Mutations in a minibinder against TssJ

The target was the type VI secretion system lipoprotein TssJ from the Tenebrionibacter/Tenebrionicola group.

Target sequence: MLAGCGLGQTVTDAAVSATQTIFYKQIKTLRLDFWGREALNMDRRESSSPSQPVMVRVLQLRDRRGLDDAVYQQLVDGGEALLGDALLASRAVVVKPGTAASLSMPMEAQAEYVAVVALFRDPDTQKDNWRLVLTREDLDPDKARVIEVGERGLVLVAQKK

Starting binder: DEELLTVEVFNIRGVLLVHAESTNPDPDEPPAWATVGVRPGETQTIPLRLRDYDVEVTYDRGRVTVTTSLESVSFTGDSRPITLLARRRQ

Backbone model:
């Protein structure tokens, strides 16, 4: 007599779990390419601001609320600790003017978001594009996504059609 | 048990962000790296591989000193990579 009602719950949960597992396993490696502009990480408060390297943090998150609520200086001061249990993995990449830098890291199974945070000297806090948040739908299982790094902000480059 | 570390320093509005990373990471393990913020007059520990290294950074008015159990390197304030030896505590 093993045709009890408890098996229905298990089958439903297994079906949902299998679907979610298959979807997430399509992105097993997080790949990002950073293109540093010649005019990079400049400070408008300086009359003759040189281009300088910029540190870019790549954060795999289960939940984006802590990042969305943070102001720029809090992320500089508090670093990754600000994100607490939402942070599943992180990597820092240094991007230099006029160069490209590549990132490859394992994609965390529980990551719902990938945040890209560039620590600019003078970020554009009106556009707030010193940070980008990508979903799994924004990622490509076969190619790196390209992120352009400029004077005070980031741009996710559209994929080829 | 010795690793060669690369250390880079970024000055962002009076806070030094110090990034340290092992130069020979095992491809099958997570990279040994960390960053820490250091304010003038502070000393901070860089927790590589979650606490396996004693790497200290002191910042004093443009002079940065990075110290491991094996080496100590000082430099004046420009963002350039340096390398030094570190020993895991275990």
């Amino acid at each position: 007599m093993l045709a009890g009602c408890g098996l229905g719950q298990t089958v439903t949960d297994a079906a949902v779990s299998a679907t979610q597992t298959i979807f997430y396993k399509q992105i097993k490696t997080l790949r990002l390419d950073f293109w540093g502009r010649e005019a990079l990480n400049m400070d408008r408060r300086e009359s003759s601001s040189p281009s300088q390297p910029v540190m870019v943090r790549v954060l795999q998150l289960r939940d984006r609320r802590g990042l969305d609520d943070a102001v720029y200086q809090q992320l500089v001061d508090g670093g990754e600790a600000l994100l607490g249990d939402a942070l599943l993995a992180s990597r820092a990449v240094v991007v230099k003017p006029g160069t490209a830098a590549s990132l490859s890291m394992p994609m965390e199974a529980q990551a719902e978001y990938v945040a890209v945070v560039a620590l600019f000297r003078d970020p554009d806090t009106q556009k707030d594009n010193w940070r980008l948040v990508l979903t799994r739908e924004d990622l490509d299982p076969d190619k790196a996504r390209v992120i352009e790094v400029g004077e005070r902000g980031l741009v996710l480059v559209a994929q080829k059609k | 048990d010795e690793e060669l570390l690369t250390v880079e320093v970024f000055n962002i509005r009076g806070v030094l962000l110090v990034h340290a990373e092992s130069t020979n990471p095992d491809p099958d393990e997570p990279p040994a790296w960390a960053t820490v913020g250091v304010r003038p007059g502070e000393t901070q520990t860089i927790p590589l591989r979650l606490r396996d290294y004693d790497v200290e950074v002191t910042y004093d008015r443009g002079r940065v000193t990075v110290t491991t159990s094996l080496e100590s390197v000082s430099f004046t304030g420009d963002s350039r990579p340096i390398t030094l030896l570190a020993r895991r505590r275990q």

All structures and binding effects described here were computed, and none was tested experimentally.

Variant 1. R13D replaced the binder's loop residue Arg13, which hydrogen-bonded to the backbone of target Arg121 but lay near the like-charged Arg45. The predicted outcome was a loss of binding. The variant could not be placed reliably, and the starting binder remained the working design. Arginine's reach and hydrogen bonding may have outweighed any repulsion.

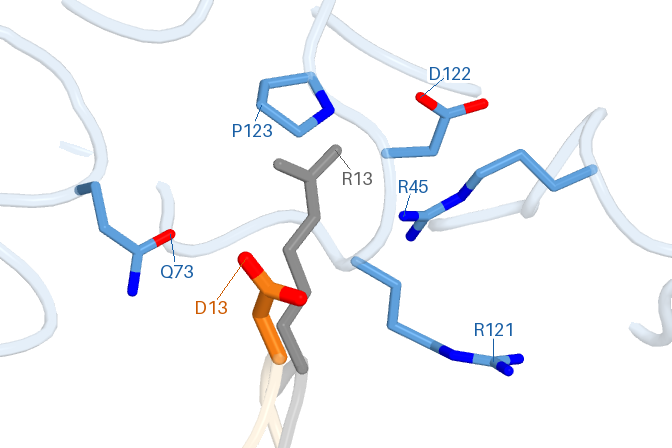
R13D near target Arg45, Arg121 and Asp122, with the old side chain gray, the new one orange and target residues blue. These views use one predicted model apiece and draw its polar contacts as dashes; some don't hold up in repeat predictions, and the text doesn't count them.

Variant 2. R13H put histidine in place of the same arginine, beside target Arg121 and Arg45. The computed verdict was unfavorable. No dependable binding arrangement emerged, perhaps because histidine, like aspartate, was too short to stand in for arginine.

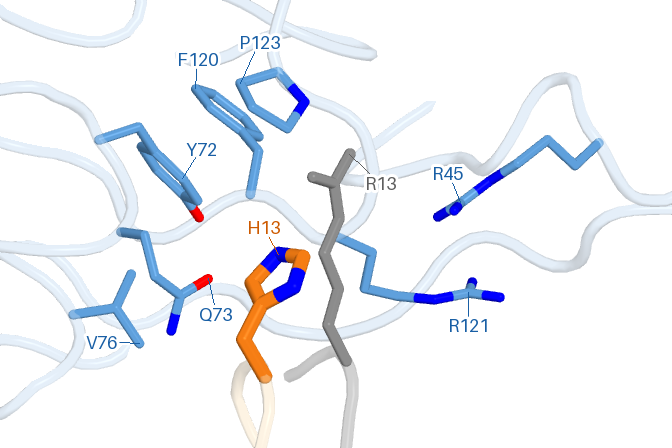
R13H with target Arg45, Tyr72, Arg121 and Pro123.

Variant 3. F10P+L17M changed the binder's first two strands, where Phe10 rested against target Met55 and Val94, and Leu17 against Leu119. Predicted association deteriorated, and the binder's position became uncertain. Proline removes a backbone hydrogen-bond donor and suits strands poorly, but either mutation could have been responsible.

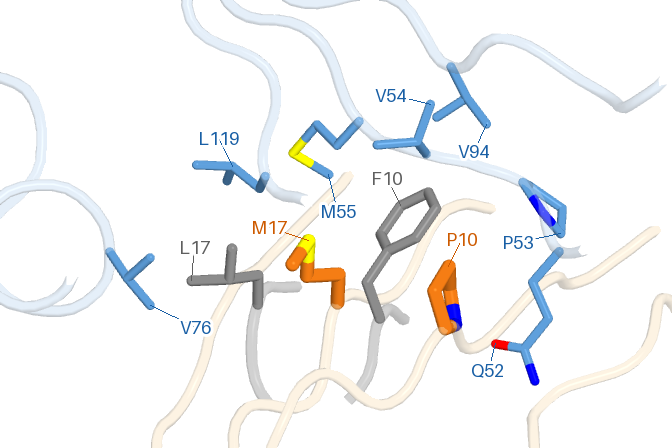
F10P+L17M with target Met55, Val94 and Leu119.

Variant 4. E8F replaced a first-strand glutamate that only grazed target Val94. The mutation favored binding in the model, and this variant became the working design. Phe8 lay against Val94 and Lys96, whose nonpolar carbons probably suited a ring better than a carboxylate. Binder Ile12 and Arg13 gained contact with target Tyr72, and Arg13 with Pro123. Binder Leu17 lost Leu119, and Glu21 lost its salt bridge to Arg91.

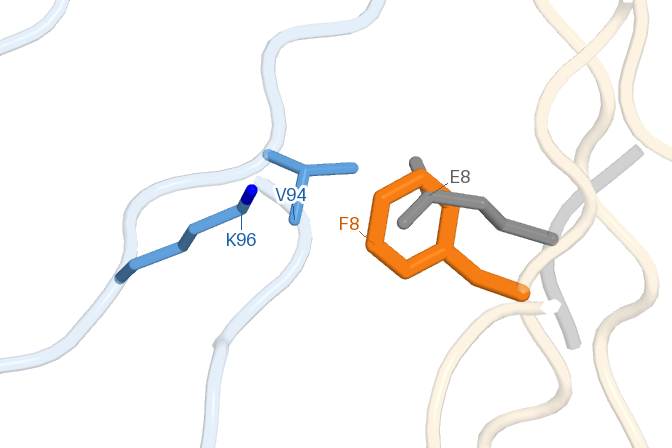
E8F with target Val94 and Lys96.

Variant 5. F10E+H19D altered binder Phe10, which covered target Pro53, Val54, Met55 and Val94, and second-strand His19, which touched Met55. The pair was expected to weaken binding greatly. No trustworthy complex was found. Burying carboxylates against this nonpolar patch would probably be costly, though their separate effects were unknown.

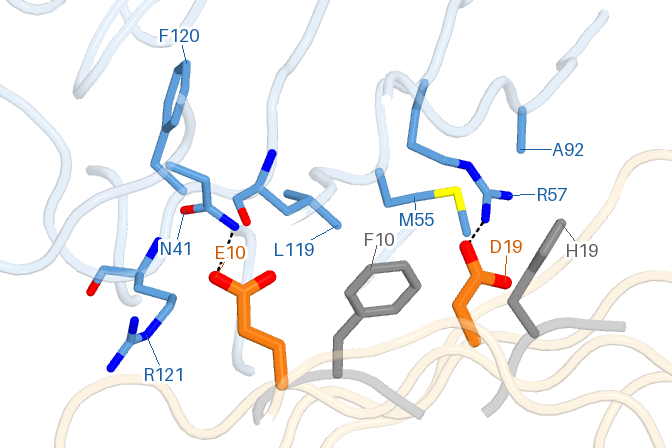
F10E+H19D with target Met55, Arg57, Leu119 and Arg121.

Variant 6. F8K exchanged the binder ring lying against target Val94 and Lys96 for lysine. Of the two, the working design was by far the better predicted binder. The variant had no well-defined placement. Lysine presumably gave up the ring's packing while bringing positive charge toward Lys96.

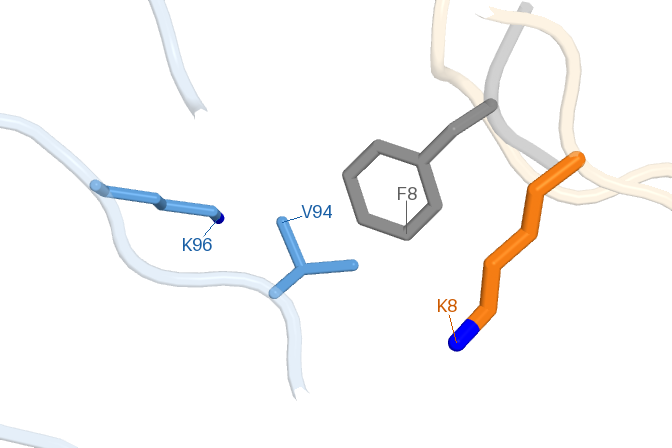
F8K with target Val94 and Lys96.

Variant 7. S79F changed a binder loop serine that had no lasting target contact. Predicted engagement was essentially unchanged, and the mutation was not kept. Phe79 reached target Pro53, while binder Arg13 lost Tyr72 and Pro123, so the gain and losses may have canceled.

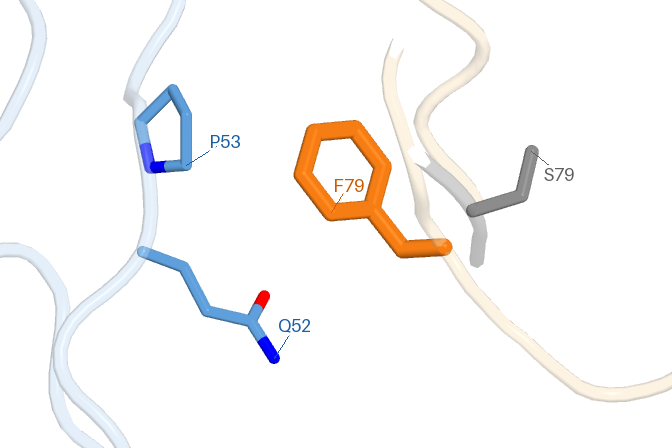
S79F with target Gln52 and Pro53.

Variant 8. F10M+I12Y replaced Phe10, on the target's patch around Met55, and first-strand Ile12, which touched target Tyr72, Val76 and Leu119. The modeled verdict was unfavorable. The binder shifted, leaving Met10 just brushing target Asn41, while Tyr12 leaned on Arg121 and hydrogen-bonded to its backbone. New contacts elsewhere, including binder Leu17 with Leu119, apparently did not repay the hydrophobic packing lost at both mutated positions.

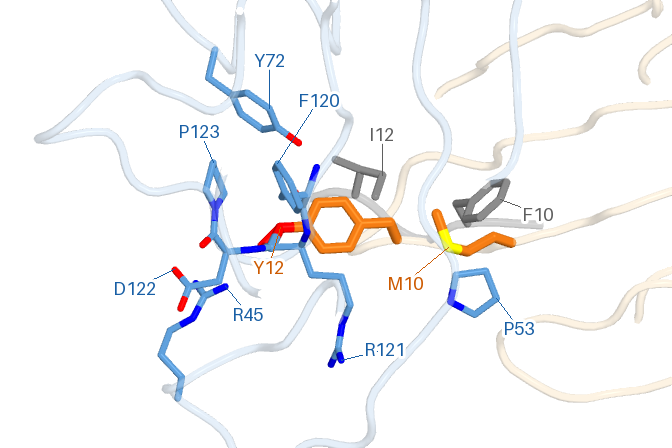
F10M+I12Y with target Pro53, Tyr72 and Arg121.

Variant 9. I12Y+V15H changed Ile12 again, along with second-strand Val15; both touched target Val76. Association seemed to deteriorate in the model. Tyr12 met target Arg121 and hydrogen-bonded to the Leu119 backbone, while His15 kept Val76 and hydrogen-bonded to Asp77. However, binder Trp33 lost Arg91 and Thr35 lost Met55. Tyrosine may have been too bulky for isoleucine's site, although it was never tried alone.

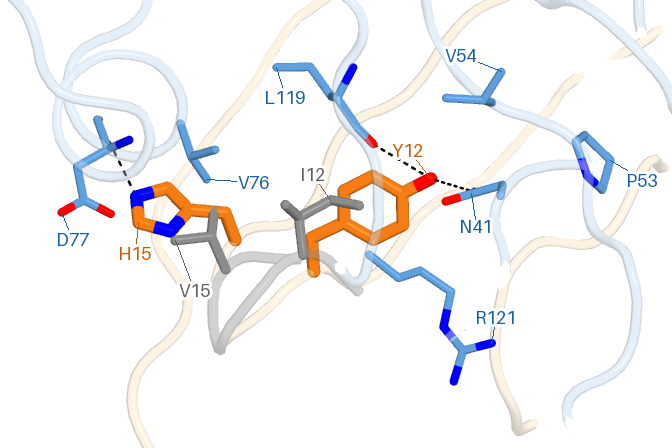
I12Y+V15H with target Val76, Asp77, Leu119 and Arg121.

Variant 10. F8L+F10V replaced the binder rings that together spanned target Pro53, Val54, Met55, Val94 and Lys96. The pair strongly disfavored predicted binding, leaving no credible docking arrangement. Both replacements were hydrophobic, which suggested that size or shape also mattered at one or both positions.

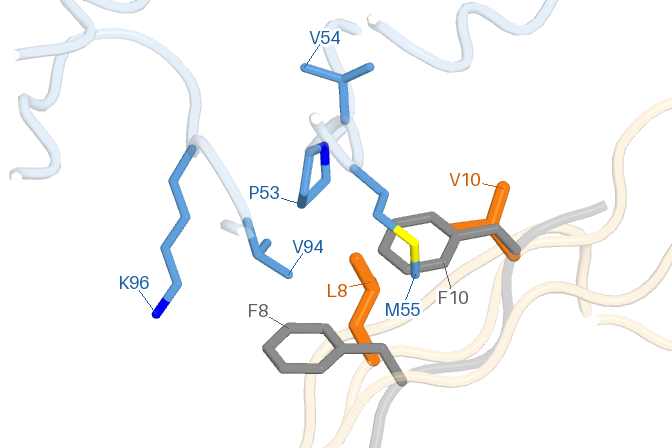
F8L+F10V with target Pro53, Met55, Val94 and Lys96.

Variant 11. F8R+R13K changed binder Phe8, next to target Val94 and Lys96, and Arg13, which now lay against Tyr72, Gln73 and Pro123. Binding was expected to weaken sharply, and the complex could not be modeled with confidence. Positive charge at position 8 had already fared badly in F8K, so this result said little about Lys13.

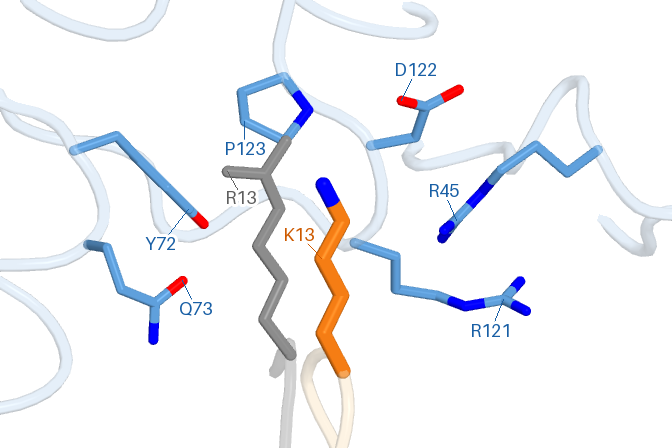
R13K with target Tyr72, Gln73 and Pro123.

Variant 12. H19F replaced the binder histidine touching target Met55. Of the two, the variant was the far better predicted binder, and it became the working design. Phe19 contacted both Met55 and Val94, probably matching these hydrophobic strand residues better than polar histidine had. The binder also shifted: Phe8 moved from target Val94 and Lys96 to Pro53, while Phe10 left Pro53 and gained Gln52 and Arg121.

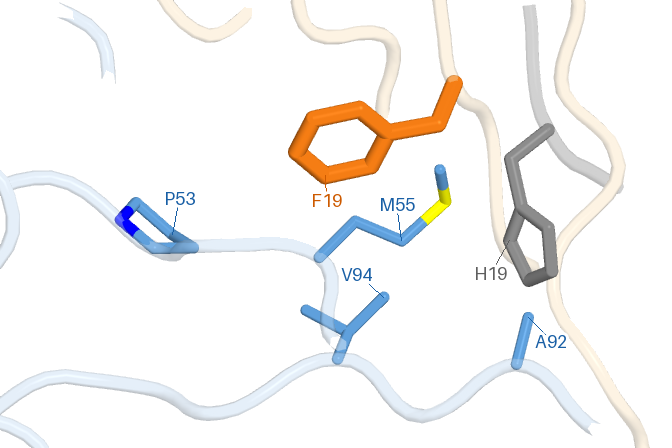
H19F with target Pro53, Met55, Ala92 and Val94.

Variant 13. R13L+E21R changed binder Arg13, near target Arg45, and second-strand Glu21, which now formed a salt bridge with Lys96. The predicted outcome was a large loss, with no reliable placement. Reversing the charge opposite Lys96 was a plausible cause, but replacing Arg13 alone had also been costly.

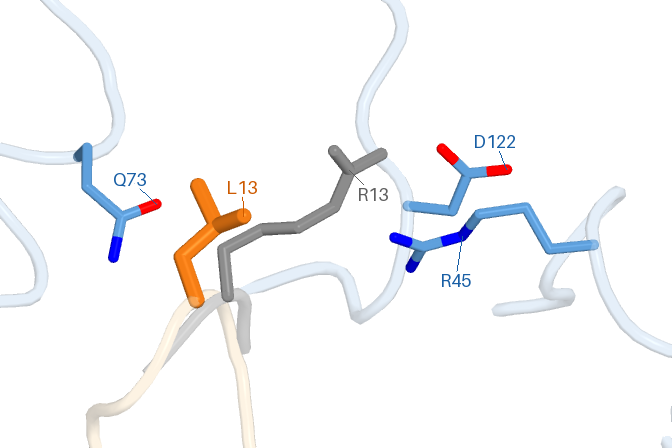
R13L, laid onto the earlier design's pose, with target Arg45, Gln73 and Asp122.

Variant 14. L17I swapped the binder leucine against target Leu119 for its isomer. The computed verdict was strongly unfavorable. Ile17 still touched Leu119, so the contacts did not explain the drop. Branching closer to the backbone may have spoiled a close fit.

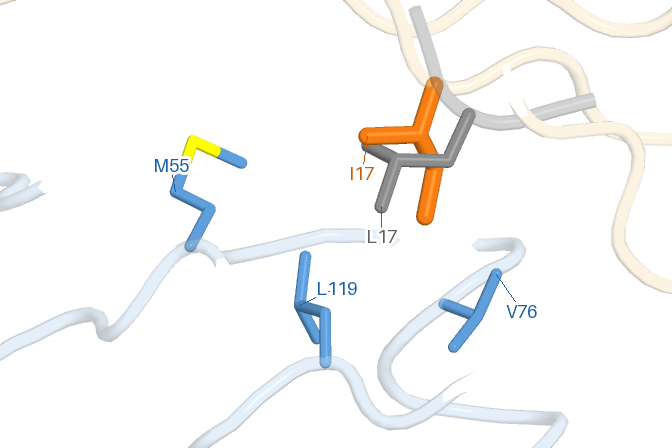
L17I with target Met55, Val76 and Leu119.

Variant 15. F8M+T35H changed binder Phe8, now against target Pro53, and third-strand Thr35, which skimmed Val76 and Asp77. Predicted association deteriorated greatly. Met8 touched Val94 instead of Pro53, and His35 made only glancing contacts from Val76 to Gly79. Losing the ring at position 8 may again have mattered, but neither mutation was isolated.

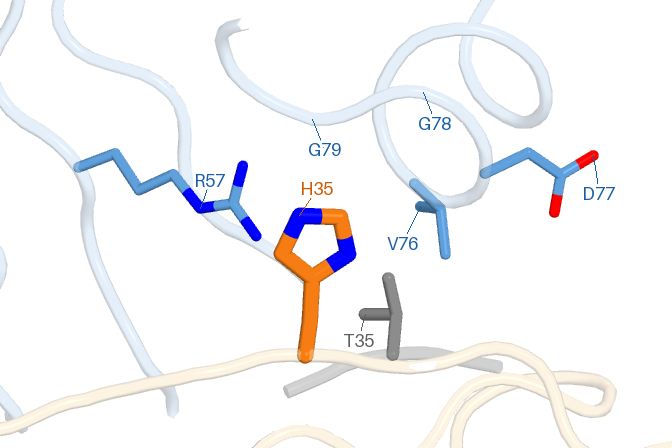
T35H with target Val76, Asp77, Gly78 and Gly79.

Variant 16. R13N put a neutral amide in place of the binder arginine near target Arg45. The mutation disfavored binding in the model. Asn13 removed the like-charge pairing and hydrogen-bonded to target Gln73, but this was apparently not enough. As with aspartate and histidine, a shorter side chain seemed a poor substitute.

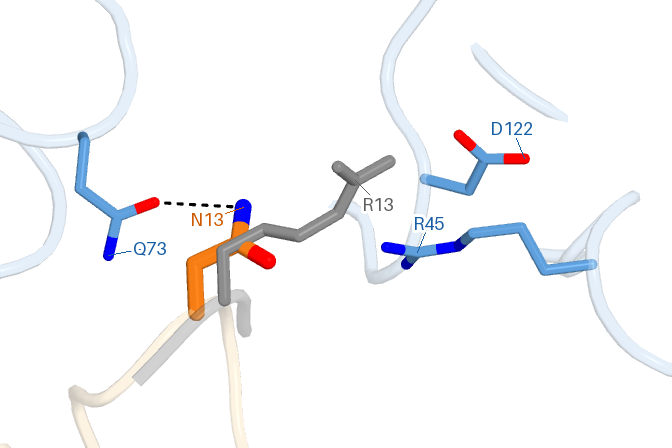
R13N with target Arg45, Gln73 and Asp122.

Variant 17. D1E+P30E changed binder Asp1, which had no stable target contact, and the loop residue Pro30, which lightly touched target Ala92. The pair was expected to improve binding, and both mutations entered the working design. Glu30 lay along target Arg91, formed a salt bridge with it and hydrogen-bonded to the Ala92 backbone. Glu1 made no persistent contact, so Glu30 was the likelier contributor, though it was not tried alone.

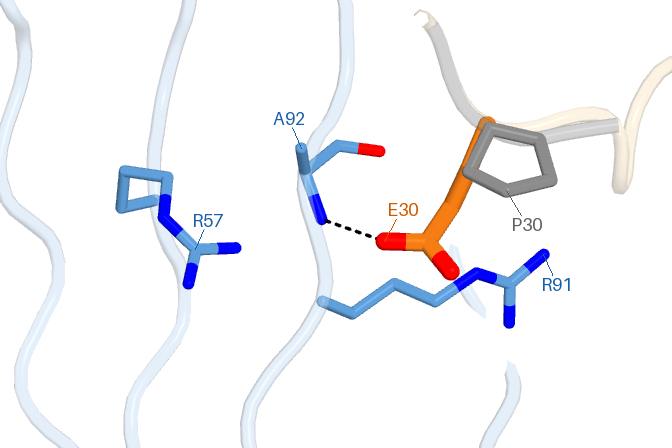
P30E with target Arg57, Arg91 and Ala92.

Variant 18. W33I replaced the binder's third-strand tryptophan, which lay against target Met55 and Arg57. Of the two, the working design was much the better predicted binder. Ile33 kept Met55 but lost Arg57, suggesting that the broad indole ring was needed to span both.

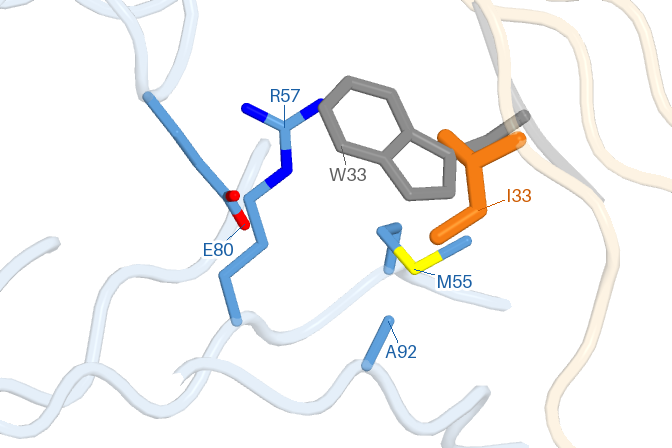
W33I with target Met55, Arg57, Glu80 and Ala92.

The best design overall was variant 17, carrying D1E+E8F+H19F+P30E. It was predicted to bind far better than the starting binder, with a confidently modeled interface.

Final binder: EEELLTVFVFNIRGVLLVFAESTNPDPDEEPAWATVGVRPGETQTIPLRLRDYDVEVTYDRGRVTVTTSLESVSFTGDSRPITLLARRRQ

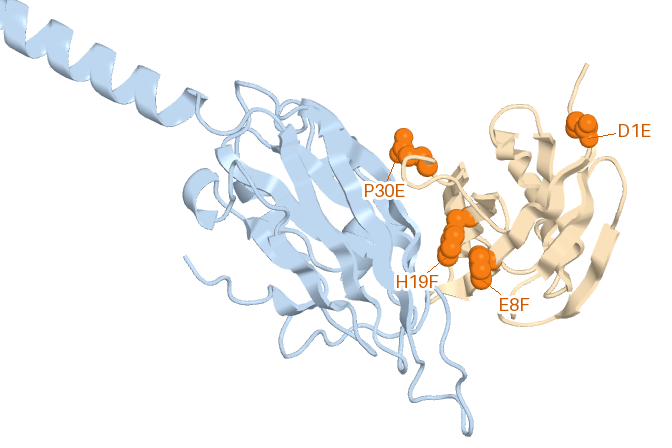
The final complex, with the target pale blue, the binder pale orange and side chains that differ from the start shown as orange spheres.

The predictions favored aromatic side chains over the target's strands and neighboring loops: binder Phe19 on Met55 and Val94, Trp33 across Met55 and Arg57, and Phe8 on Pro53. Phe10, finally against Gln52 and Arg121, was changed only in paired mutations, all of which lost ground. Alongside these rings, the favored binder kept aliphatic Ile12 and Val15 against target Val76, and leucine, rather than isoleucine, at position 17 against Leu119.

Around this core, the models favored glutamates at binder positions 21 and 30, paired with target Lys96 and Arg91. They also favored keeping Arg13, which formed a salt bridge with target Asp122 in the final complex despite the nearby Arg45. They argued against putting charge on the hydrophobic patch, shrinking the aromatic side chains, shortening Arg13, or giving up close packing for extra hydrogen bonds.